The target is a bacterial polymerase nucleotidyl transferase domain-containing protein.

Target sequence: MLTSGEILTFLRNNKLTLKNKYFVTEIGLFGSFARDEQNENSDIDFLVIFEPDTPDLYSVEKELKEYLKNHFNREVDISAKKWINPVFKPLILKEAVYA

Starting binder sequence: MSKEILERFNEIYDFVRERKGDYLSVVFPSDDGLYIVVIFKKFKIVVQARPNNTFKLYLYNSPDGKIPNVRPTQVPREAELIKEYLRAAAEASQ

Co-folded model of the target and the binder:
């Protein structure tokens, strides 16, 4: 079964691709994988910081989602840390684990 | 859908119904699971219990739900975390 450790290892090993192709400066996990509570059907929830002034961020986020989905062969969700409402942010960040 | 996820779904719904807050809620089934939609003055939260025995949580920064903020996947034992999100939205909408 896929683990958070395996996901984080992939992210660390591919940081140059994430930065150069997808404008990612920081990436981590939250949700069930960050809590080690995932099952075989769990989506992977990524928490991402993009480079400032990333052009066409919607398209970049979509492409990053497909890249990660294709590698891990399961559904993924991308959440941009900059857009998290301050009311919810502490709840998300308390469990986050970074590559 | 497992008994455990249904029990947690009902636990969350009971929590929503028991709160005497200024928000609207609706529960409905769909092809892709069971839904609780909670509409606050400043937020919309959608809880989906999925057939694959996971929860999905949608956090919207407006009551009309145009753009989701965060969509964490949660397994059944984390009903208390979902309640924390609902509590935070209710308090911030006062």
């Amino acid at each position: 079964m896929l683990t958070s450790g395996e996901i984080l290892t992939f992210l660390r090993n591919n940081k140059l691709t994430l930065k150069n192709k997808y404008f990612v400066t920081e990436i981590g996990l939250f949700g069930s994988f960050a809590r080690d509570e995932q099952n075989e059907n769990s989506d992977i929830d990524f928490l991402v910081i993009f480079e400032p002034d990333t052009p066409d961020l919607y398209s970049v986020e979509k492409e990053l989602k497909e890249y990660l989905k294709n590698h891990f062969n399961r559904e993924v969700d991308i959440s941009a840390k900059k857009w998290i409402n301050p009311v919810f942010k502490p709840l998300i960040l308390k469990e986050a684990v970074y590559a | 859908m497992s008994k455990e996820i249904l029990e947690r779904f009902n636990e969350i719904y009971d929590f929503v119904r028991e709160r005497k807050g200024d928000y609207l809620s609706v529960v409905f089934p769909s092809d892709d699971g069971l839904y609780i939609v909670v509409i606050f003055k400043k937020f919309k939260i959608v809880v989906q219990a999925r057939p694959n025995n996971t929860f999905k949580l949608y956090l919207y920064n407006s009551p009309d739900g145009k753009i989701p903020n965060v969509r964490p996947t949660q397994v059944p034992r984390e009903a208390e975390l979902i309640k924390e999100y609902l509590r935070a939205a209710a308090e911030a909408s006062q």

All structures and outcomes here are computed predictions, not measurements, and real binding may differ.

## Round 1: V75I

The predicted call on V75I is weaker binding than the starting design, which remains the baseline. Binder V75 sits in a loop and only grazes target R35, while the slightly larger isoleucine finds no steady partner on the target. So faint a contact does little to explain the decline.

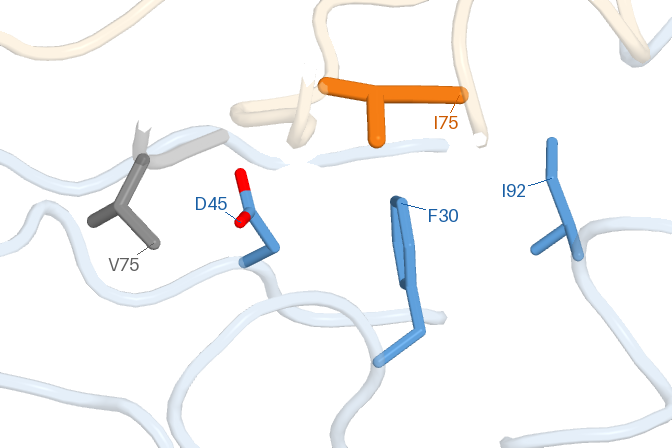
V75I, with the old binder laid onto the new pose, shows the old side chain in gray, the new one in orange and target F30, D45 and I92 in blue. Only one of the repeated predictions is pictured each time, with dashes for its possible hydrogen bonds; a bond that most other predictions lack is treated as absent in the text.

## Round 2: P72A

Once P72A is in the sequence, affinity is expected to be far higher, and the change enters the baseline. Proline in the binder's fifth strand rests against target F30, whereas alanine only brushes target F30 and D45. The gains appear nearby: binder N69 hydrogen bonds to the backbone of target N85, binder R71 meets target D77, and binder T73 meets target S42. Proline restricts the backbone and lacks an amide hydrogen, so removing it plausibly lets the whole strand settle against the target.

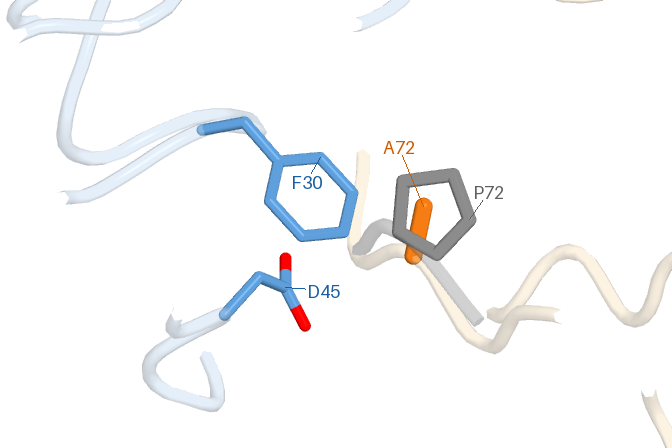
P72A is shown with target F30 and D45.

## Round 3: Q74Y

With Q74Y in place, the binder is predicted to outperform the baseline, so this change is carried forward with P72A. Glutamine in the fifth strand hydrogen bonds to target R35. Tyrosine instead lies against target G31 and E95 and hydrogen bonds to the latter. Among other shifts, binder R71 gains a backbone hydrogen bond with target S79. The broad ring may cover this surface better than a flexible amide.

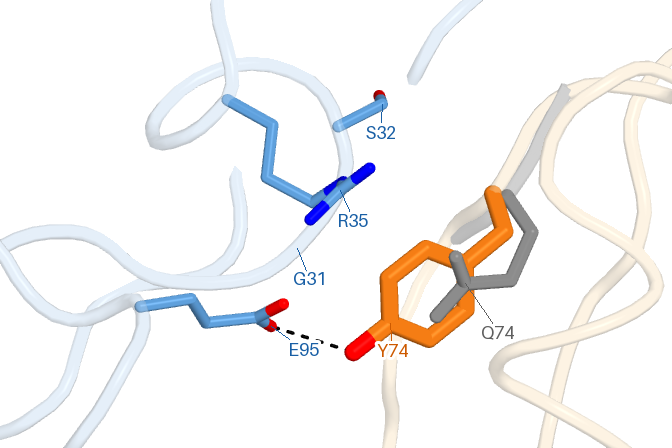
Q74Y appears beside target G31, S32, R35 and E95.

## Round 4: Y85F

Relative to the baseline, Y85F seems to leave predicted complex formation unaffected, and it is not adopted. Either ring, projecting from the binder's second helix, nestles against target F88, L91 and I92. These partners are all nonpolar, which suggests that the tyrosine hydroxyl adds little here.

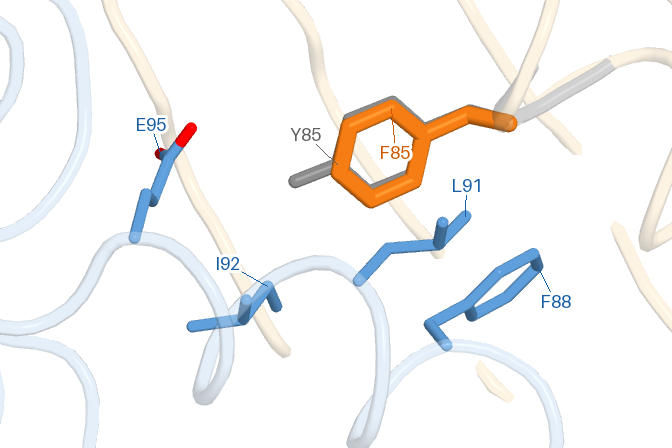
Y85F is drawn with target F88, L91, I92 and E95.

## Round 5: V75T

V75T leaves the design an about equally good binder in the prediction, so valine stays. In the current baseline, this loop valine touches target E37, Q38 and N39. Threonine keeps the contact with target Q38 and adds a backbone hydrogen bond with target S32. The similarly shaped residue may simply trade some packing for a polar contact.

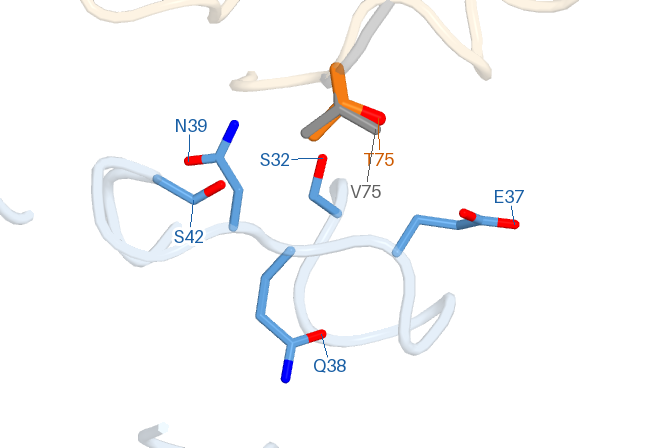
V75T is shown among target S32, E37, Q38, N39 and S42.

## Round 6: Y85A

For Y85A, the computed verdict is weakened binding, and the baseline stands. Tyrosine reaches target F88, L91 and I92, but alanine only skims the first two. Binder Y74 also loses its hydrogen bond to target E95. Since phenylalanine is tolerated here, the likely need is enough nonpolar bulk to cover this hydrophobic patch.

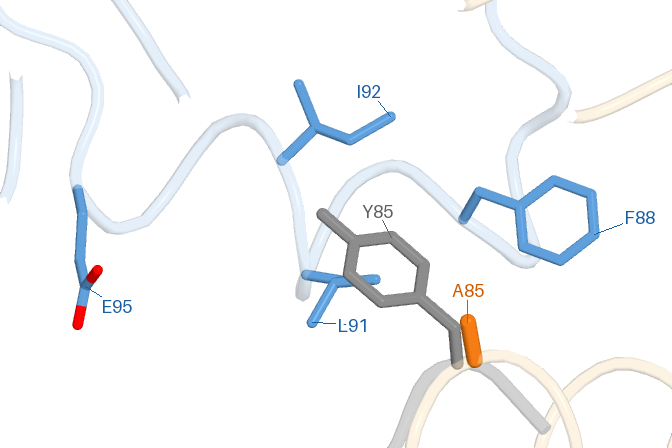
Y85A appears with target F88, L91, I92 and E95.

## Round 7: F43L

Once F43L is made, predicted affinity is about unchanged, and the baseline keeps phenylalanine. From a binder loop, F43 leans on target N85, V87 and F88. Leucine gives up the asparagine but holds both hydrophobic partners, so an aromatic ring appears unnecessary at this position.

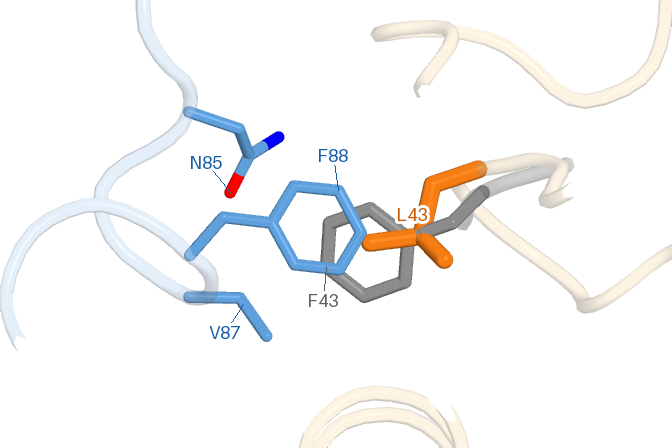
F43L is drawn beside target N85, V87 and F88.

## Round 8: Y74E

With Y74E in place, the binder is expected to underperform the baseline, and the change is dropped. Glutamate forms a salt bridge with target R35, but gives up the ring's contacts with target G31 and E95 and brings a negative charge close to the latter. Binder T73 also loses a hydrogen bond to target D45. Repulsion and lost packing probably outweigh the new charge pair.

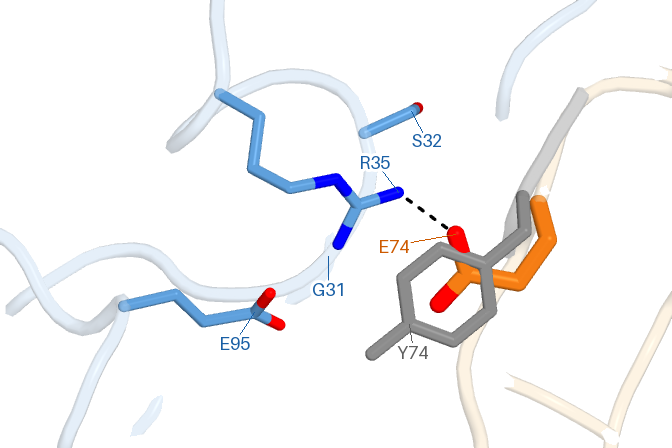
Y74E is shown with target G31, S32, R35 and E95.

## Round 9: Y74F

Relative to the baseline, Y74F appears to make little difference to modelled complex formation, so tyrosine remains. Phenylalanine loses the contacts with target G31 and E95, including the hydrogen bond, and lies against target R35 instead. With glutamine and glutamate both faring worse than tyrosine, the ring looks more important than its hydroxyl.

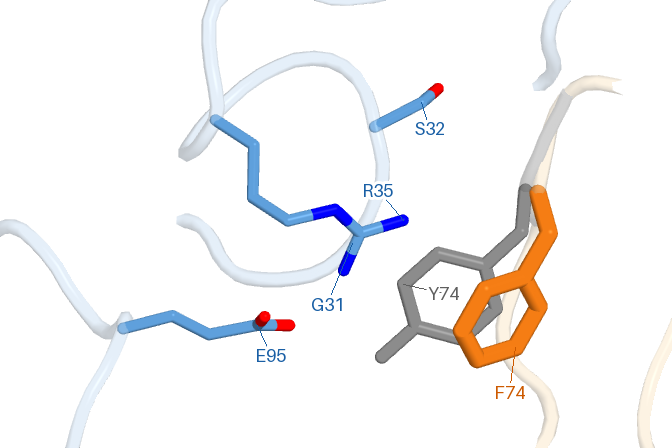
Y74F appears alongside target G31, S32, R35 and E95.

## Round 10: L59K

L59K leaves the design a far weaker predicted binder and is set aside. Both leucine and lysine reach target F88 from the binder's fourth strand, but lysine brings a charge to a hydrophobic patch, where shedding water is probably costly. The fifth strand also loosens, with binder R71 and T73 losing backbone hydrogen bonds to target S79 and S32, respectively. A new salt bridge from binder K56 to target D45 evidently does not compensate.

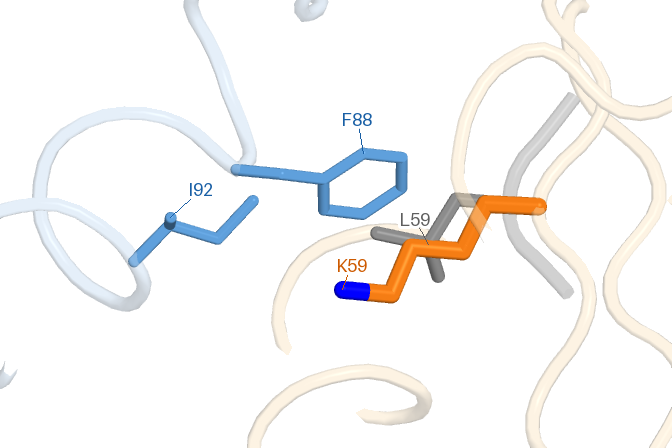
L59K is drawn with target F88 and I92.

## Round 11: T73K

The predicted call on T73K is greatly weakened binding, so threonine stays. Binder T73 ties the fifth strand to target S32 and D45 through backbone hydrogen bonds, fits against target S42 and D43, and adds a side-chain hydrogen bond to target D45. Lysine makes salt bridges with target D45 and D77, but leaves target S42, and binder K56 loses its bridge to target D43. Although its charge suits this acidic patch, lysine may be too long for the site.

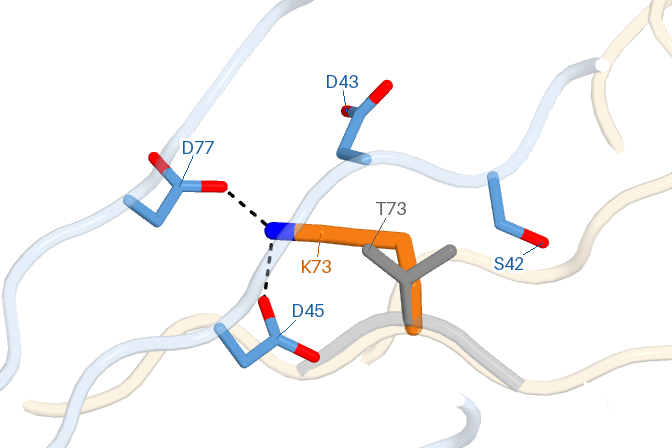
T73K is shown among target S42, D43, D45 and D77.

## Round 12: T73F

Once T73F is introduced, computed affinity is far lower, and the baseline holds. Phenylalanine preserves the backbone hydrogen bonds with target S32 and D45, but loses threonine's side-chain hydrogen bond and its contact with target S42. The ring presses against target D43 and D45. A bulky nonpolar group probably crowds these carboxylates while offering them no polar partner.

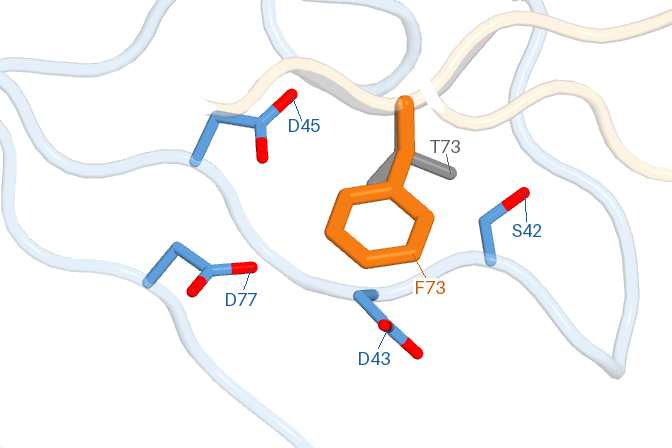
T73F appears with target S42, D43, D45 and D77.

## Round 13: A89M

With A89M in place, the binder is predicted to fall far short of the baseline, so alanine is retained. Either residue touches target F88 from the second helix, but with methionine present, binder I45 in the third strand loses its own contact with that ring. The longer side chain may disrupt a snug fit that alanine leaves room for.

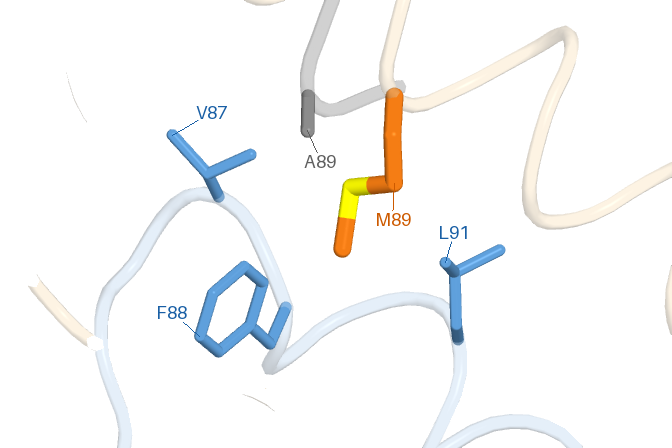
A89M is drawn beside target V87, F88 and L91.

## Round 14: L59Q

Relative to the baseline, L59Q is predicted to strongly disfavor complex formation and is not kept. Glutamine still touches target F88, as leucine does, but binder T73 slips away from target D43 and binder Y74 from target G31. Because neutral glutamine suffers as lysine does, charge alone is an unlikely explanation. The shared problem seems to be a polar group replacing hydrophobic surface.

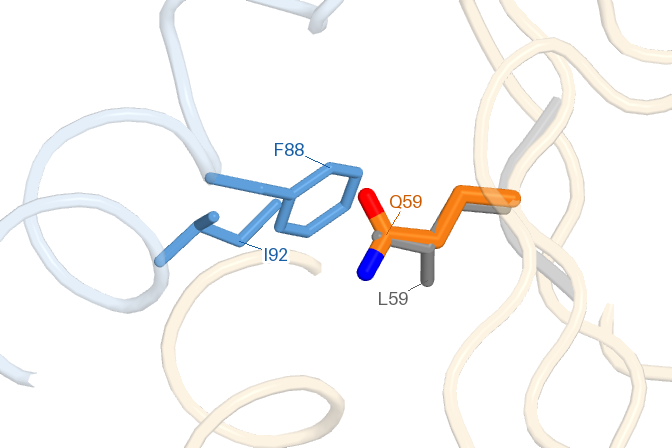
L59Q is shown with target F88 and I92.

## Round 15: A92L

A92L is expected to leave the design a weaker binder, and the baseline is unchanged. Near the end of the binder's second helix, both alanine and leucine contact target V87, and no other contact shifts. Leucine may be too bulky here, but the contacts themselves do not explain the result.

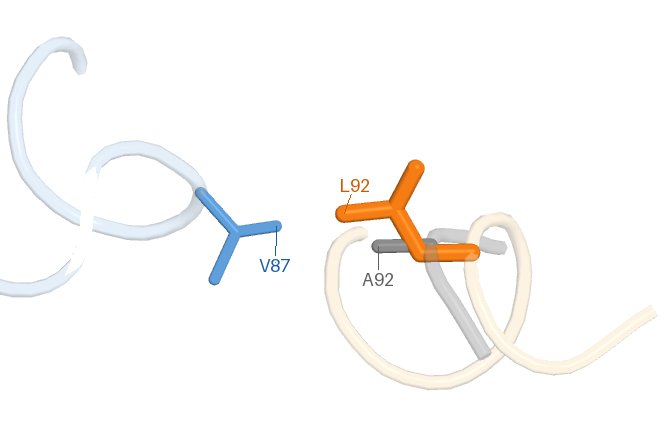
A92L appears next to target V87.

## Round 16: T73Y

For T73Y, the computed verdict is much weaker binding than the baseline, and threonine again stays. Tyrosine retains the backbone bonds with target S32 and D45, spreads over target D43, D45 and D77, and hydrogen bonds to the last. Threonine's side-chain bond to target D45 disappears, and binder A72 leaves target F30. As with lysine and phenylalanine, size is the likely obstacle, even with a hydroxyl available.

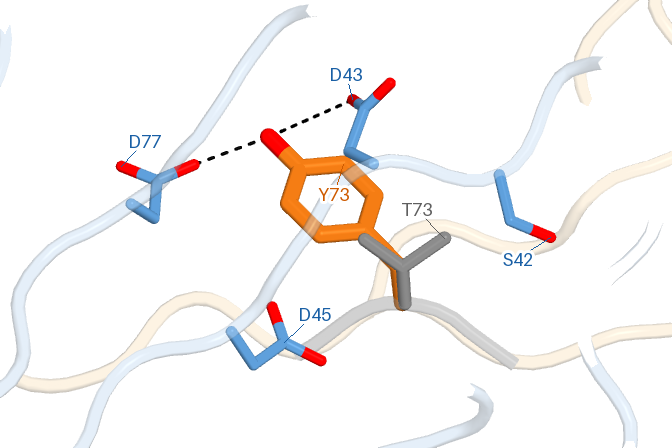
T73Y is drawn among target S42, D43, D45 and D77.

## Round 17: R77K

Once R77K is in the binder, expected affinity is about the same, so arginine is kept. Both residues reach from a loop to lie against target E37 and form a salt bridge with it. Either long, positive side chain appears able to serve this contact.

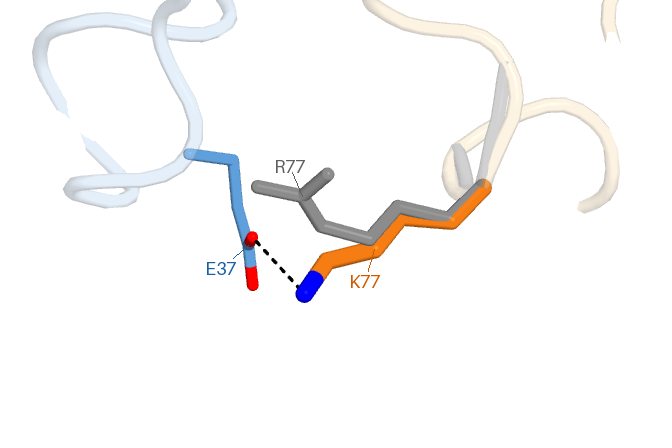
R77K is shown with target E37.

## Round 18: F43V

With F43V in place, the binder roughly matches the baseline in the prediction, and the change is not adopted. Valine keeps phenylalanine's contacts with target N85, V87 and F88. Binder N61 gains hydrogen bonds with target N85, perhaps offsetting the departure of binder Y85 and A89 from target F88. The bond between binder R71 and target S79 also disappears, so its loss alone is unlikely to explain the setbacks in other rounds.

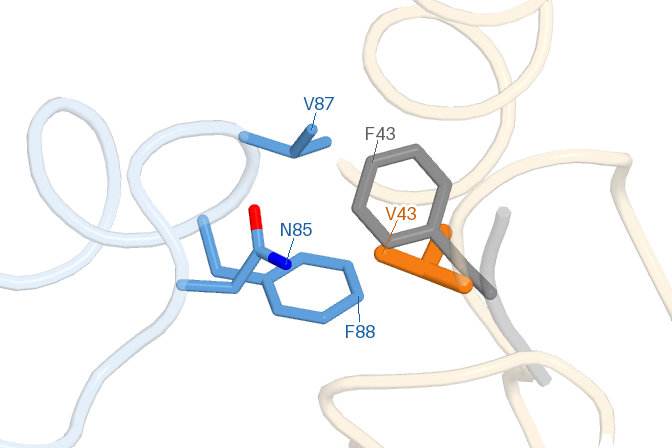
F43V appears beside target N85, V87 and F88.

## The resulting design

The best design overall is P72A+Q74Y, which is predicted to bind far better than the starting design and has a confidently modelled interface.

Final binder sequence: MSKEILERFNEIYDFVRERKGDYLSVVFPSDDGLYIVVIFKKFKIVVQARPNNTFKLYLYNSPDGKIPNVRATYVPREAELIKEYLRAAAEASQ

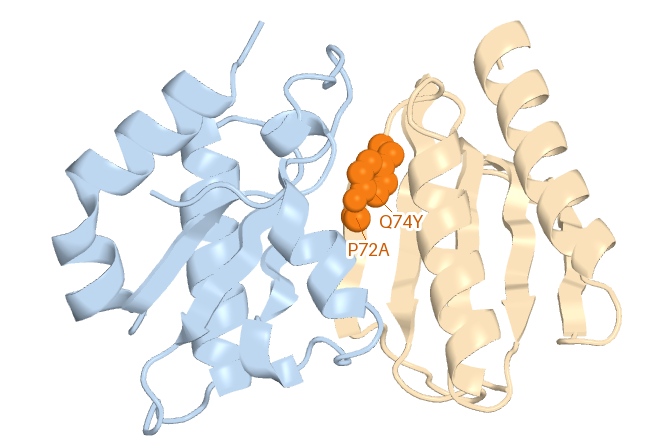
The whole final complex shows the target in pale blue and the binder in pale orange, with the side chains changed by P72A+Q74Y as orange spheres.

## What this target wants from a binder

The predictions favor a binder strand seated closely along target F30, S32 and D45. On that strand, alanine is much preferred to proline at position 72. Position 73 favors compact, hydrogen-bonding threonine, and long or aromatic replacements are best avoided even when they add salt bridges or hydrogen bonds. Position 74 favors an aromatic ring, with or without a hydroxyl, and disfavors an acid near target E95.

They also favor a closely fitted nonpolar surface over target V87, F88, L91 and I92. On the binder, that means leucine over a polar or charged residue at 59, a ring at 85, and small alanines at 89 and 92, where the larger side chains tried are predicted to weaken binding.

Other binder positions are more forgiving: 43 accepts phenylalanine, leucine or valine, and 77 accepts arginine or lysine. Position 75 takes valine or threonine, while isoleucine, tried only in the starting design, is disfavored. Binder R50 and K56 pair with target D43, and the latter also with target D77, in both the starting and final models. Positive charge there looks worth preserving, although no round tests it directly.